# Substitutions in a minibinder against a Spirosoma SH3 domain-containing protein

The target was an SH3 domain-containing protein from Spirosoma.

Target sequence: MTDINLHDAEITGIEHDEASQELILKATHPSGEKYQIVFLTVEWWELCSFGVQNVLFSIAPFDKHSLTKGIIVDQDIPDQYAKMVSEGDYVFFIIKASIGLEGWVLAAEMRIDPV

Starting binder sequence: NEEEGLTPEERRQFRMEKRNREKEEERERLRQRLFDAIEAGNFEEAREVKAEVIELFGPRVLEIILRQVPRMLEEIRRERQ

A model of the two together, with the target as the first chain:
Amino acid sequence: MTDINLHDAEITGIEHDEASQELILKATHPSGEKYQIVFLTVEWWELCSFGVQNVLFSIAPFDKHSLTKGIIVDQDIPDQYAKMVSEGDYVFFIIKASIGLEGWVLAAEMRIDPV
Amino acid sequence: NEEEGLTPEERRQFRMEKRNREKEEERERLRQRLFDAIEAGNFEEAREVKAEVIELFGPRVLEIILRQVPRMLEEIRRERQ
């Protein structure tokens, strides 16, 4: 797993492509370079606080090896989704904001694409 | 009992929004501390607040806050005329 630093990225858009099962975050690097954060084989998400300005603090992946009971309780993760992580190839992505958009995404993979 | 009668999904949403509001309040408190330190010429305090903003919210948030300083200083100048 590549440890991509998304800290300080600005999110300007959210798109769900149902045909491809992708959730896409339109992002701008602090340098100004535009890219997309793509969640592949997306199953579910809960997002809030998308506003006029959104600055990421982090997106942290939790797979079957790293999703602990402590995290499940602390983040109030639904049991059904925790089970999908523990029993399958799904990853629970926690989006933490410095400003604006945050929440979580249940998907198989996260990929960073150039625009 | 702000969570009474909420479904599990509604409770998660409520808790996320509450944490976001608390984060916004902390960000605003730090912004005001930084402005006060700059106005007073308190370089040590300003440096400490800048470091705290970077640690809690990151360099981009500090940049956003600092972009507001020229407007703050202009308002002070106008009040002293």

All structures and binding outcomes described here were predicted computationally, and none was measured.

## Candidate 1: E9Y and R27Q

Here E9Y and R27Q, both in the binder's first helix, kept predicted binding about steady. Binder E9 had sat near the like charge of target E46, and tyrosine packed against that residue instead. Glutamine preserved binder R27's hydrogen bond to the backbone of target S98 but lost its packing on target I99. These effects may have cancelled, or both may have been small. The starting sequence remained the working design.

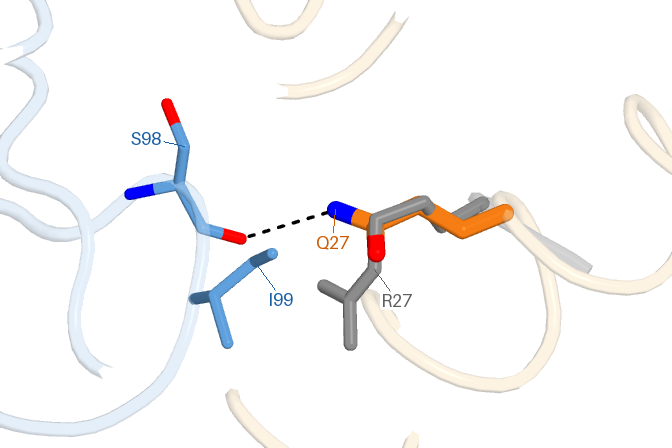
R27Q beside target S98 and I99, with the old side chain in gray, the new one in orange and target residues in blue. The close-ups each come from a single predicted structure, whose polar contacts are dashed; the text goes by what most predictions agree on, which may be fewer bonds.

## Candidate 2: E55D and F57N

E55D with F57N, in the second helix, severely impaired predicted binding. Binder E55 had only grazed target F57, whereas the binder's own F57 had packed on target S98 and hydrogen-bonded to it through the main chain. The candidate had no reliable bound arrangement and was dropped. Losing the aromatic ring was a plausible cause, although this pair could not separate the two substitutions.

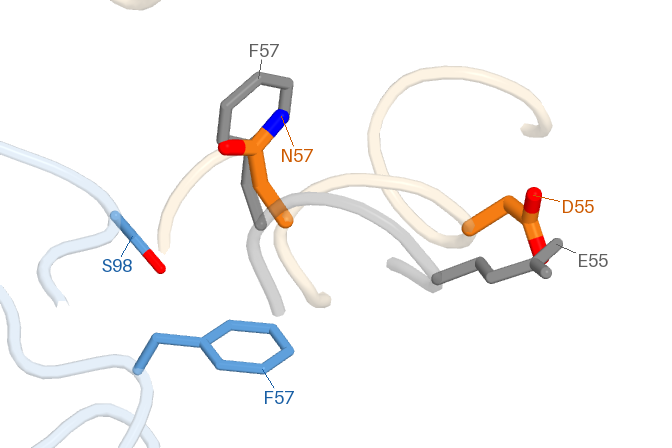
Binder substitutions F57N and E55D with target F57 and S98.

## Candidate 3: N20Y and G58Y

Introducing N20Y and G58Y greatly decreased the binder's predicted affinity. Binder N20, in the first helix, had lain at the edge of target S49, G100 and E102, while binder G58, in a loop, had brushed target H7 and D8. No dependable complex emerged, and neither substitution was kept. Either tyrosine may have been too bulky for its site, and G58Y also removed glycine's backbone freedom.

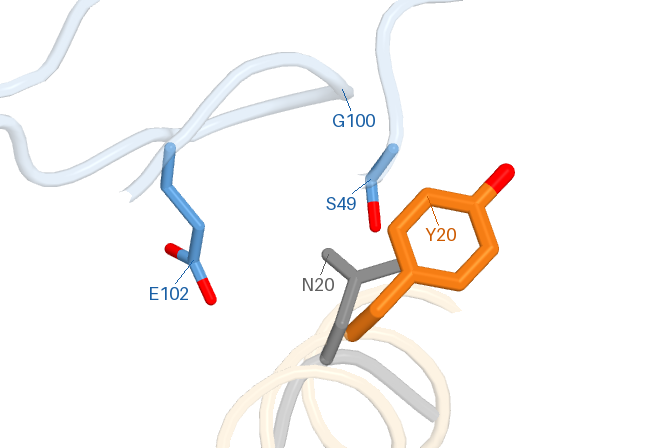
N20Y laid onto the earlier design's pose, with target S49, G100 and E102.

## Candidate 4: L56W

With L56W in the second helix, the target was predicted to be held more weakly. Leucine and tryptophan alike made only marginal contact with target F57, so the larger ring found no additional surface. Binder P59 gained packing on target D8. These contacts did not explain the decline, and leucine was retained.

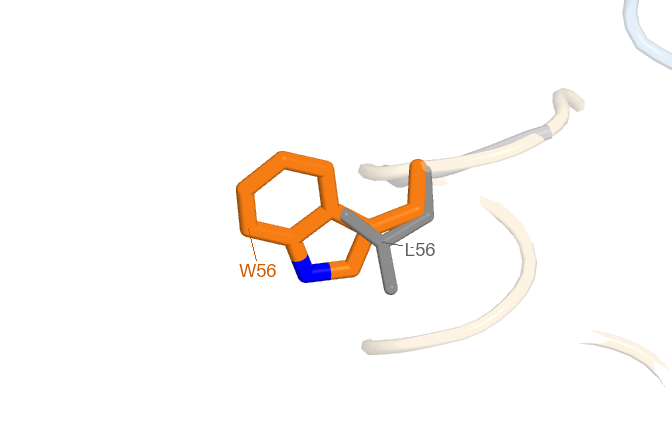
L56W, with no target residue close enough to be drawn.

## Candidate 5: F57S

Here F57S sharply lowered predicted binding. Binder F57 had both packed on target S98 and bonded to it through the backbone, but with serine the binder could not be placed with confidence. Serine has the same main-chain groups, so the ring itself probably mattered, through its packing or by supporting the end of the second helix. That reading also fitted the earlier F57N candidate, and phenylalanine stayed.

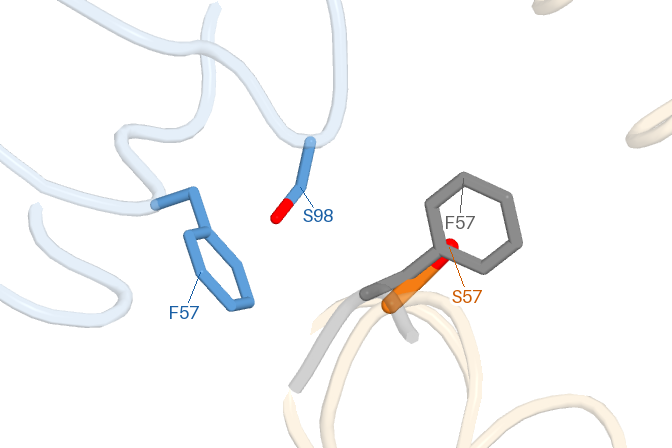
Binder substitution F57S with target F57 and S98.

## Candidate 6: E9W and R12M

The first-helix pair E9W and R12M strongly impaired modelled binding. Binder R12 had formed a salt bridge with target E46 and packed on target E46, D76 and P78, with binder E9 also close to E46. The candidate lacked a credible binding mode and was discarded. Methionine offers length but no positive charge for this acidic patch, a likely liability, though the tryptophan could also have contributed.

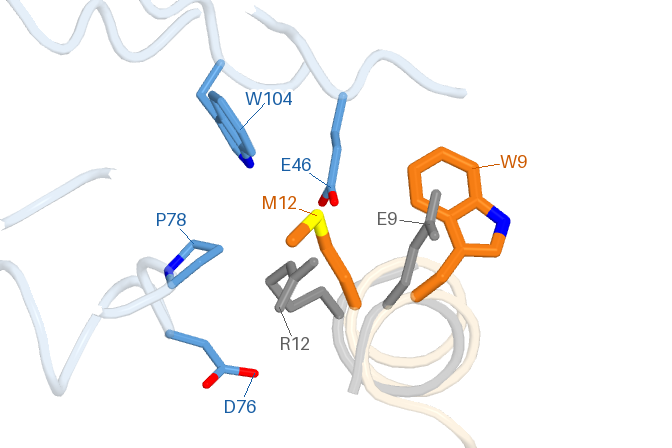
R12M and E9W laid onto the earlier design's pose, with target E46, D76, P78 and W104.

## Candidate 7: R12T and L56V

Introducing R12T and L56V caused a large drop in predicted affinity. The position of the binder became uncertain, and the pair was set aside. Threonine has neither the reach nor the charge that binder R12 had brought to target E46, while binder L56 had scarcely met target F57. Two candidates now pointed to a need for the arginine, but each carried another substitution, and the β-branched valine could have unsettled the second helix.

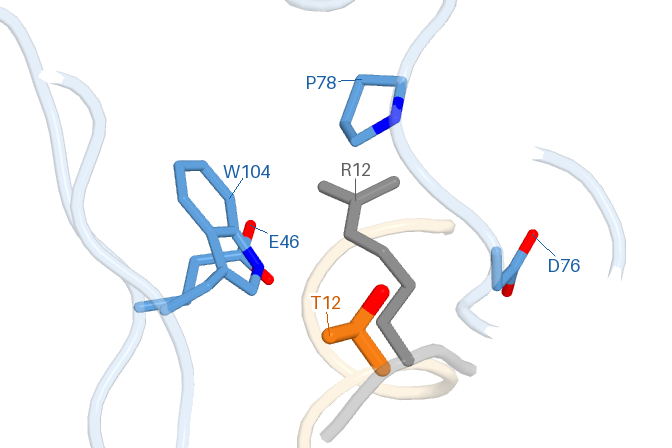
R12T laid onto the earlier design's pose, with target E46, D76, P78 and W104.

## Candidate 8: E9K

With E9K, the target was expected to be held about as tightly as before. Lysine removed the like-charge pairing with target E46 but made only glancing contact with it and formed no salt bridge. Since reversing the charge mattered so little, binder position 9 appeared peripheral. The working design was unchanged.

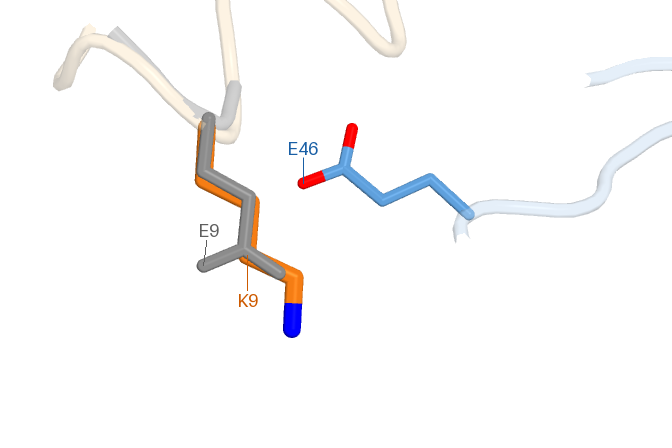
E9K beside target E46.

## Candidate 9: R27H

Here R27H lowered predicted binding by a wide margin. Binder R27 had hydrogen-bonded to the backbone of target S98 while lying against target I99, and the histidine variant yielded no trustworthy complex. Histidine can donate a hydrogen bond, but its short, rigid side chain may have been unable to reach the same backbone site. Arginine was kept.

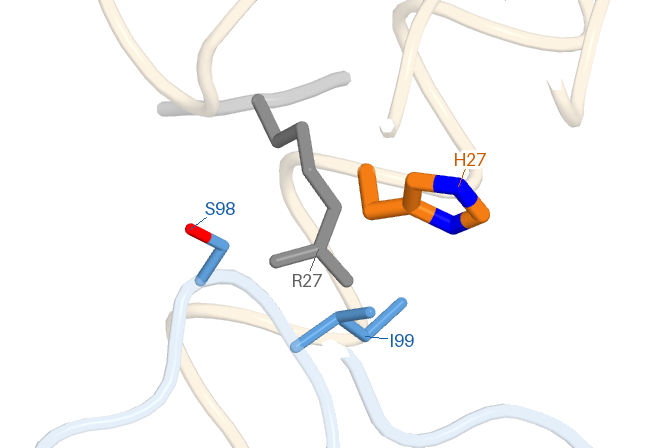
R27H with target S98 and I99.

## Candidate 10: R27M

R27M also badly impaired predicted binding. No well-defined bound structure remained, and the substitution was rejected. Methionine could in principle have packed on target I99, but it has no side-chain donor for the backbone of target S98. Glutamine, tolerated alongside E9Y, had kept that bond without the packing. Together the variants suggested that binder position 27 needed a flexible hydrogen-bond donor of sufficient reach more than it needed charge or nonpolar contact.

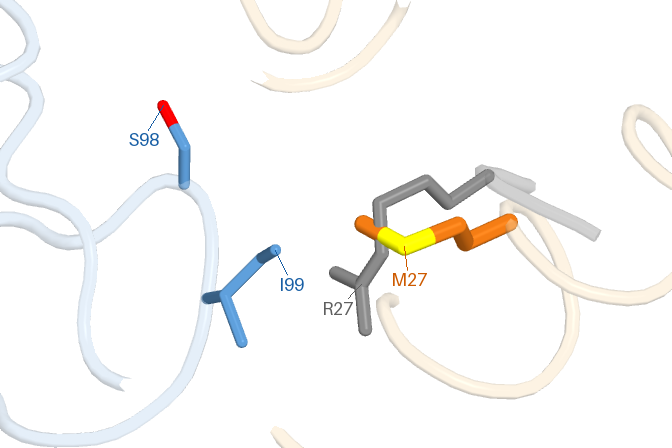
R27M with target S98 and I99.

## Candidate 11: N20S and R77G

Introducing N20S and R77G increased the binder's predicted affinity. Binder N20 had merely skirted target S49, G100 and E102, whereas serine formed a hydrogen bond with S49. Binder M16 gained packing on target G103, and binder P59 on target D8. Position 77, in the binder's third helix, had no persistent target contact before or after. A small hydroxyl side chain fitting against S49 was the more direct explanation, though it was not tested alone. Both substitutions entered the working design.

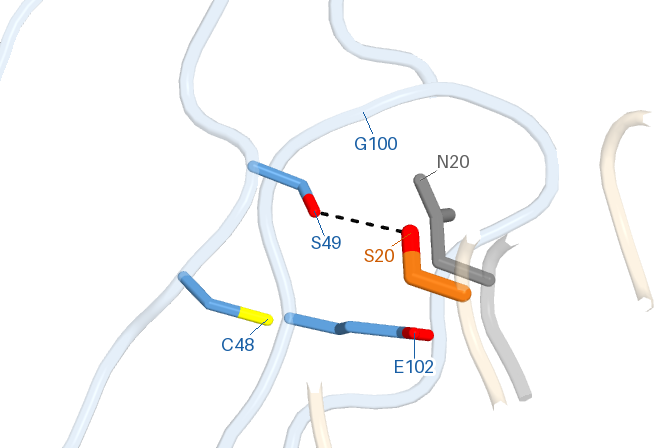
N20S with target C48, S49, G100 and E102.

## Candidate 12: E9Q and R67Q

With E9Q and R67Q added, the target was predicted to be held more tightly. Binder E9 no longer made a consistent contact in the working design, and glutamine only just reached target E46. Neither arginine nor glutamine at binder position 67, in the third helix, engaged the target steadily. The contacts did not account for the gain, and simple relief of repulsion was doubtful because E9K had made little difference. Both substitutions were carried forward.

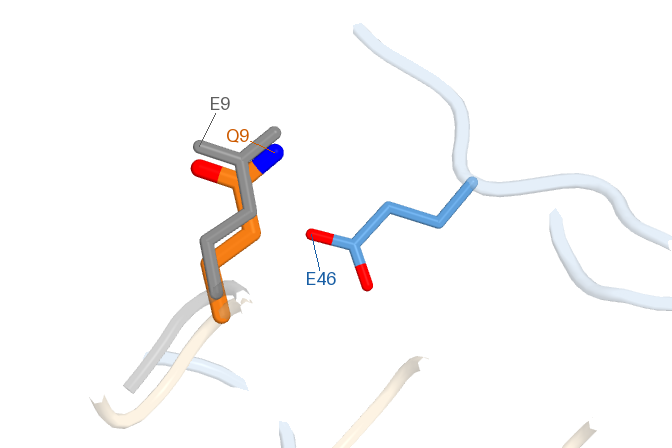
E9Q beside target E46.

## Candidate 13: K23T and E55W

Here K23T and E55W lowered predicted binding steeply. Binder K23, in the first helix, had formed a salt bridge with target E102 and a hydrogen bond to the backbone of target A97, while binder E55 had lightly touched target F57. The candidate could not be docked reliably and was not adopted. Short, neutral threonine was unlikely to replace either lysine interaction, but an effect of the bulky tryptophan could not be excluded.

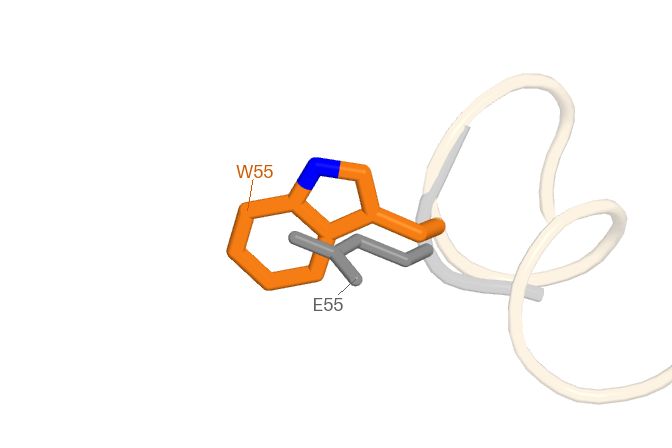
E55W laid onto the earlier design's pose, with no target residue close enough to be drawn.

## Candidate 14: P59G

P59G, at the start of the third helix, improved predicted binding. Binder P59 had packed on target D8, and glycine instead formed a backbone hydrogen bond to it. Proline lacks an amide hydrogen, so the substitution probably freed a donor for the aspartate, beside the backbone bond already made by binder R60. Exposed amides at the start of a helix are well suited to a carboxylate. P59G joined the working design.

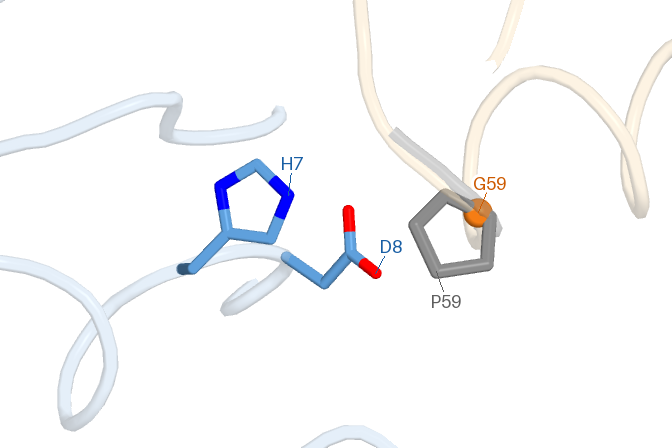
P59G with target H7 and D8.

## Candidate 15: M16L and E17D

Introducing M16L and E17D into the first helix greatly reduced predicted affinity. Binder M16 had packed on target E46, L47, C48 and G103, and leucine kept these contacts except for L47. Binder E17 had packed on target C48, which aspartate hardly reached. New packing of binder K23 on target A97 did not compensate. Both replacements were shorter, suggesting that reach mattered here despite the similar chemistry, although their individual effects were unresolved. Neither was retained.

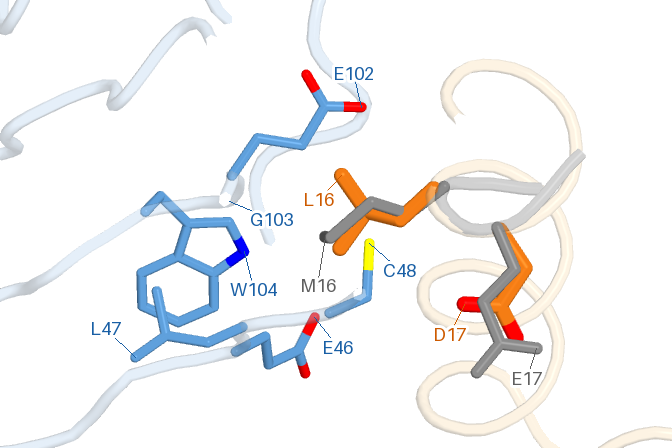
M16L and E17D with target E46, L47, C48, E102, G103 and W104.

## Candidate 16: E74R

With E74R, the target was predicted to be held about equally tightly. Binder position 74, in the third helix, made no lasting target contact as either glutamate or arginine, which was consistent with its indifference to charge reversal. The working design stayed as it was.

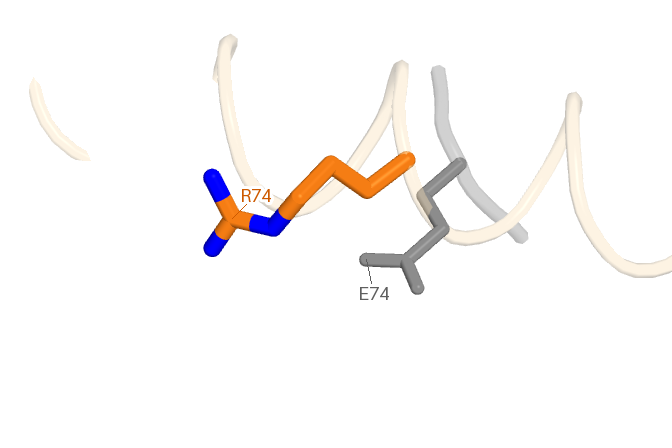
E74R, with no target residue close enough to be drawn.

## Candidate 17: E55A and V61P

Here E55A and V61P lowered predicted binding considerably. Alanine lost the faint contact of binder E55 with target F57. Binder V61 had packed on target I99, and proline packed on both I99 and target V55. Binder I64 gained packing on target Q53, while binder M16 lost contact with target L47. Proline may have distorted the start of the third helix and shifted the binder, but it was not tested alone. The pair was not kept.

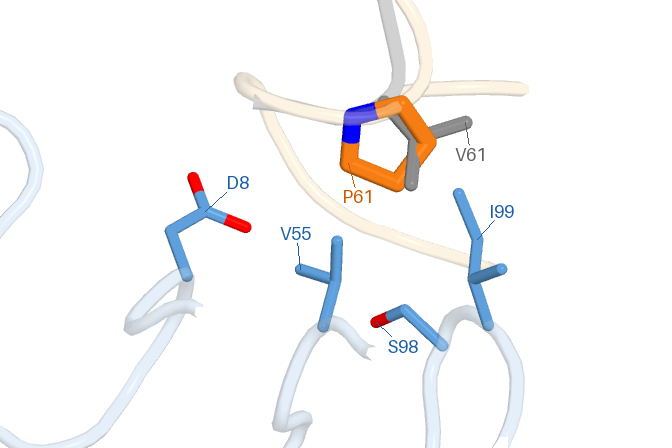
V61P with target D8, V55, S98 and I99.

## The resulting design

The best design carried E9Q, N20S, P59G, R67Q and R77G. It was predicted to bind far better than the starting binder, with a confidently modelled interface.

Final binder sequence: NEEEGLTPQERRQFRMEKRSREKEEERERLRQRLFDAIEAGNFEEAREVKAEVIELFGGRVLEIILQQVPRMLEEIGRERQ

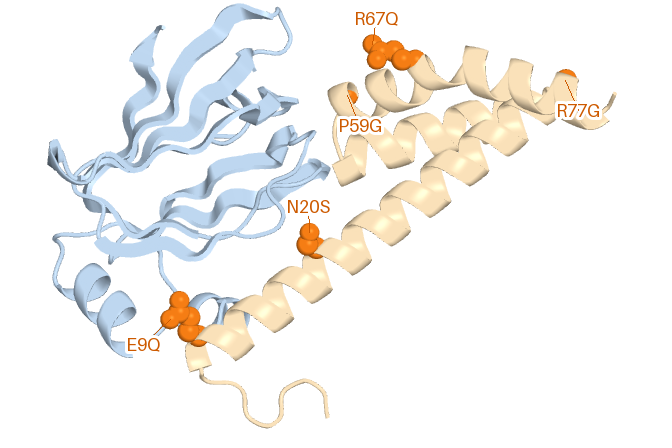
The whole final complex, with the target in pale blue, the binder in pale orange and side chains that differ from the start as orange spheres.

## What the predictions favored for this target

Along the binder's first helix, the predictions favored long basic side chains facing acidic target residues: R12 at E46, R15 at D76 and K23 at E102. Binder M16 and E17 supplied the reach to pack around target C48, and a small serine at binder position 20 bonded to target S49. Support for these choices came from the modelled contacts and from paired substitutions, and R15 was never varied.

Single substitutions gave the clearest guidance. Target S98 was best served by a long, flexible hydrogen-bond donor at binder position 27 and by phenylalanine at binder position 57. Target D8 favored a free backbone amide at binder position 59, supplied by glycine. Next to it, binder R60 bonded to target D8 and formed a salt bridge with target E10, while binder V61 packed on target I99.

The predictions argued against histidine or methionine at binder position 27, small polar residues at 57 and tryptophan at 56. Less directly, they discouraged removing the charge at 12 or 23, shortening 16 and 17, adding tyrosines at 20 and 58, and placing proline at 61. Charge reversal at binder position 9 or 74 offered no predicted benefit.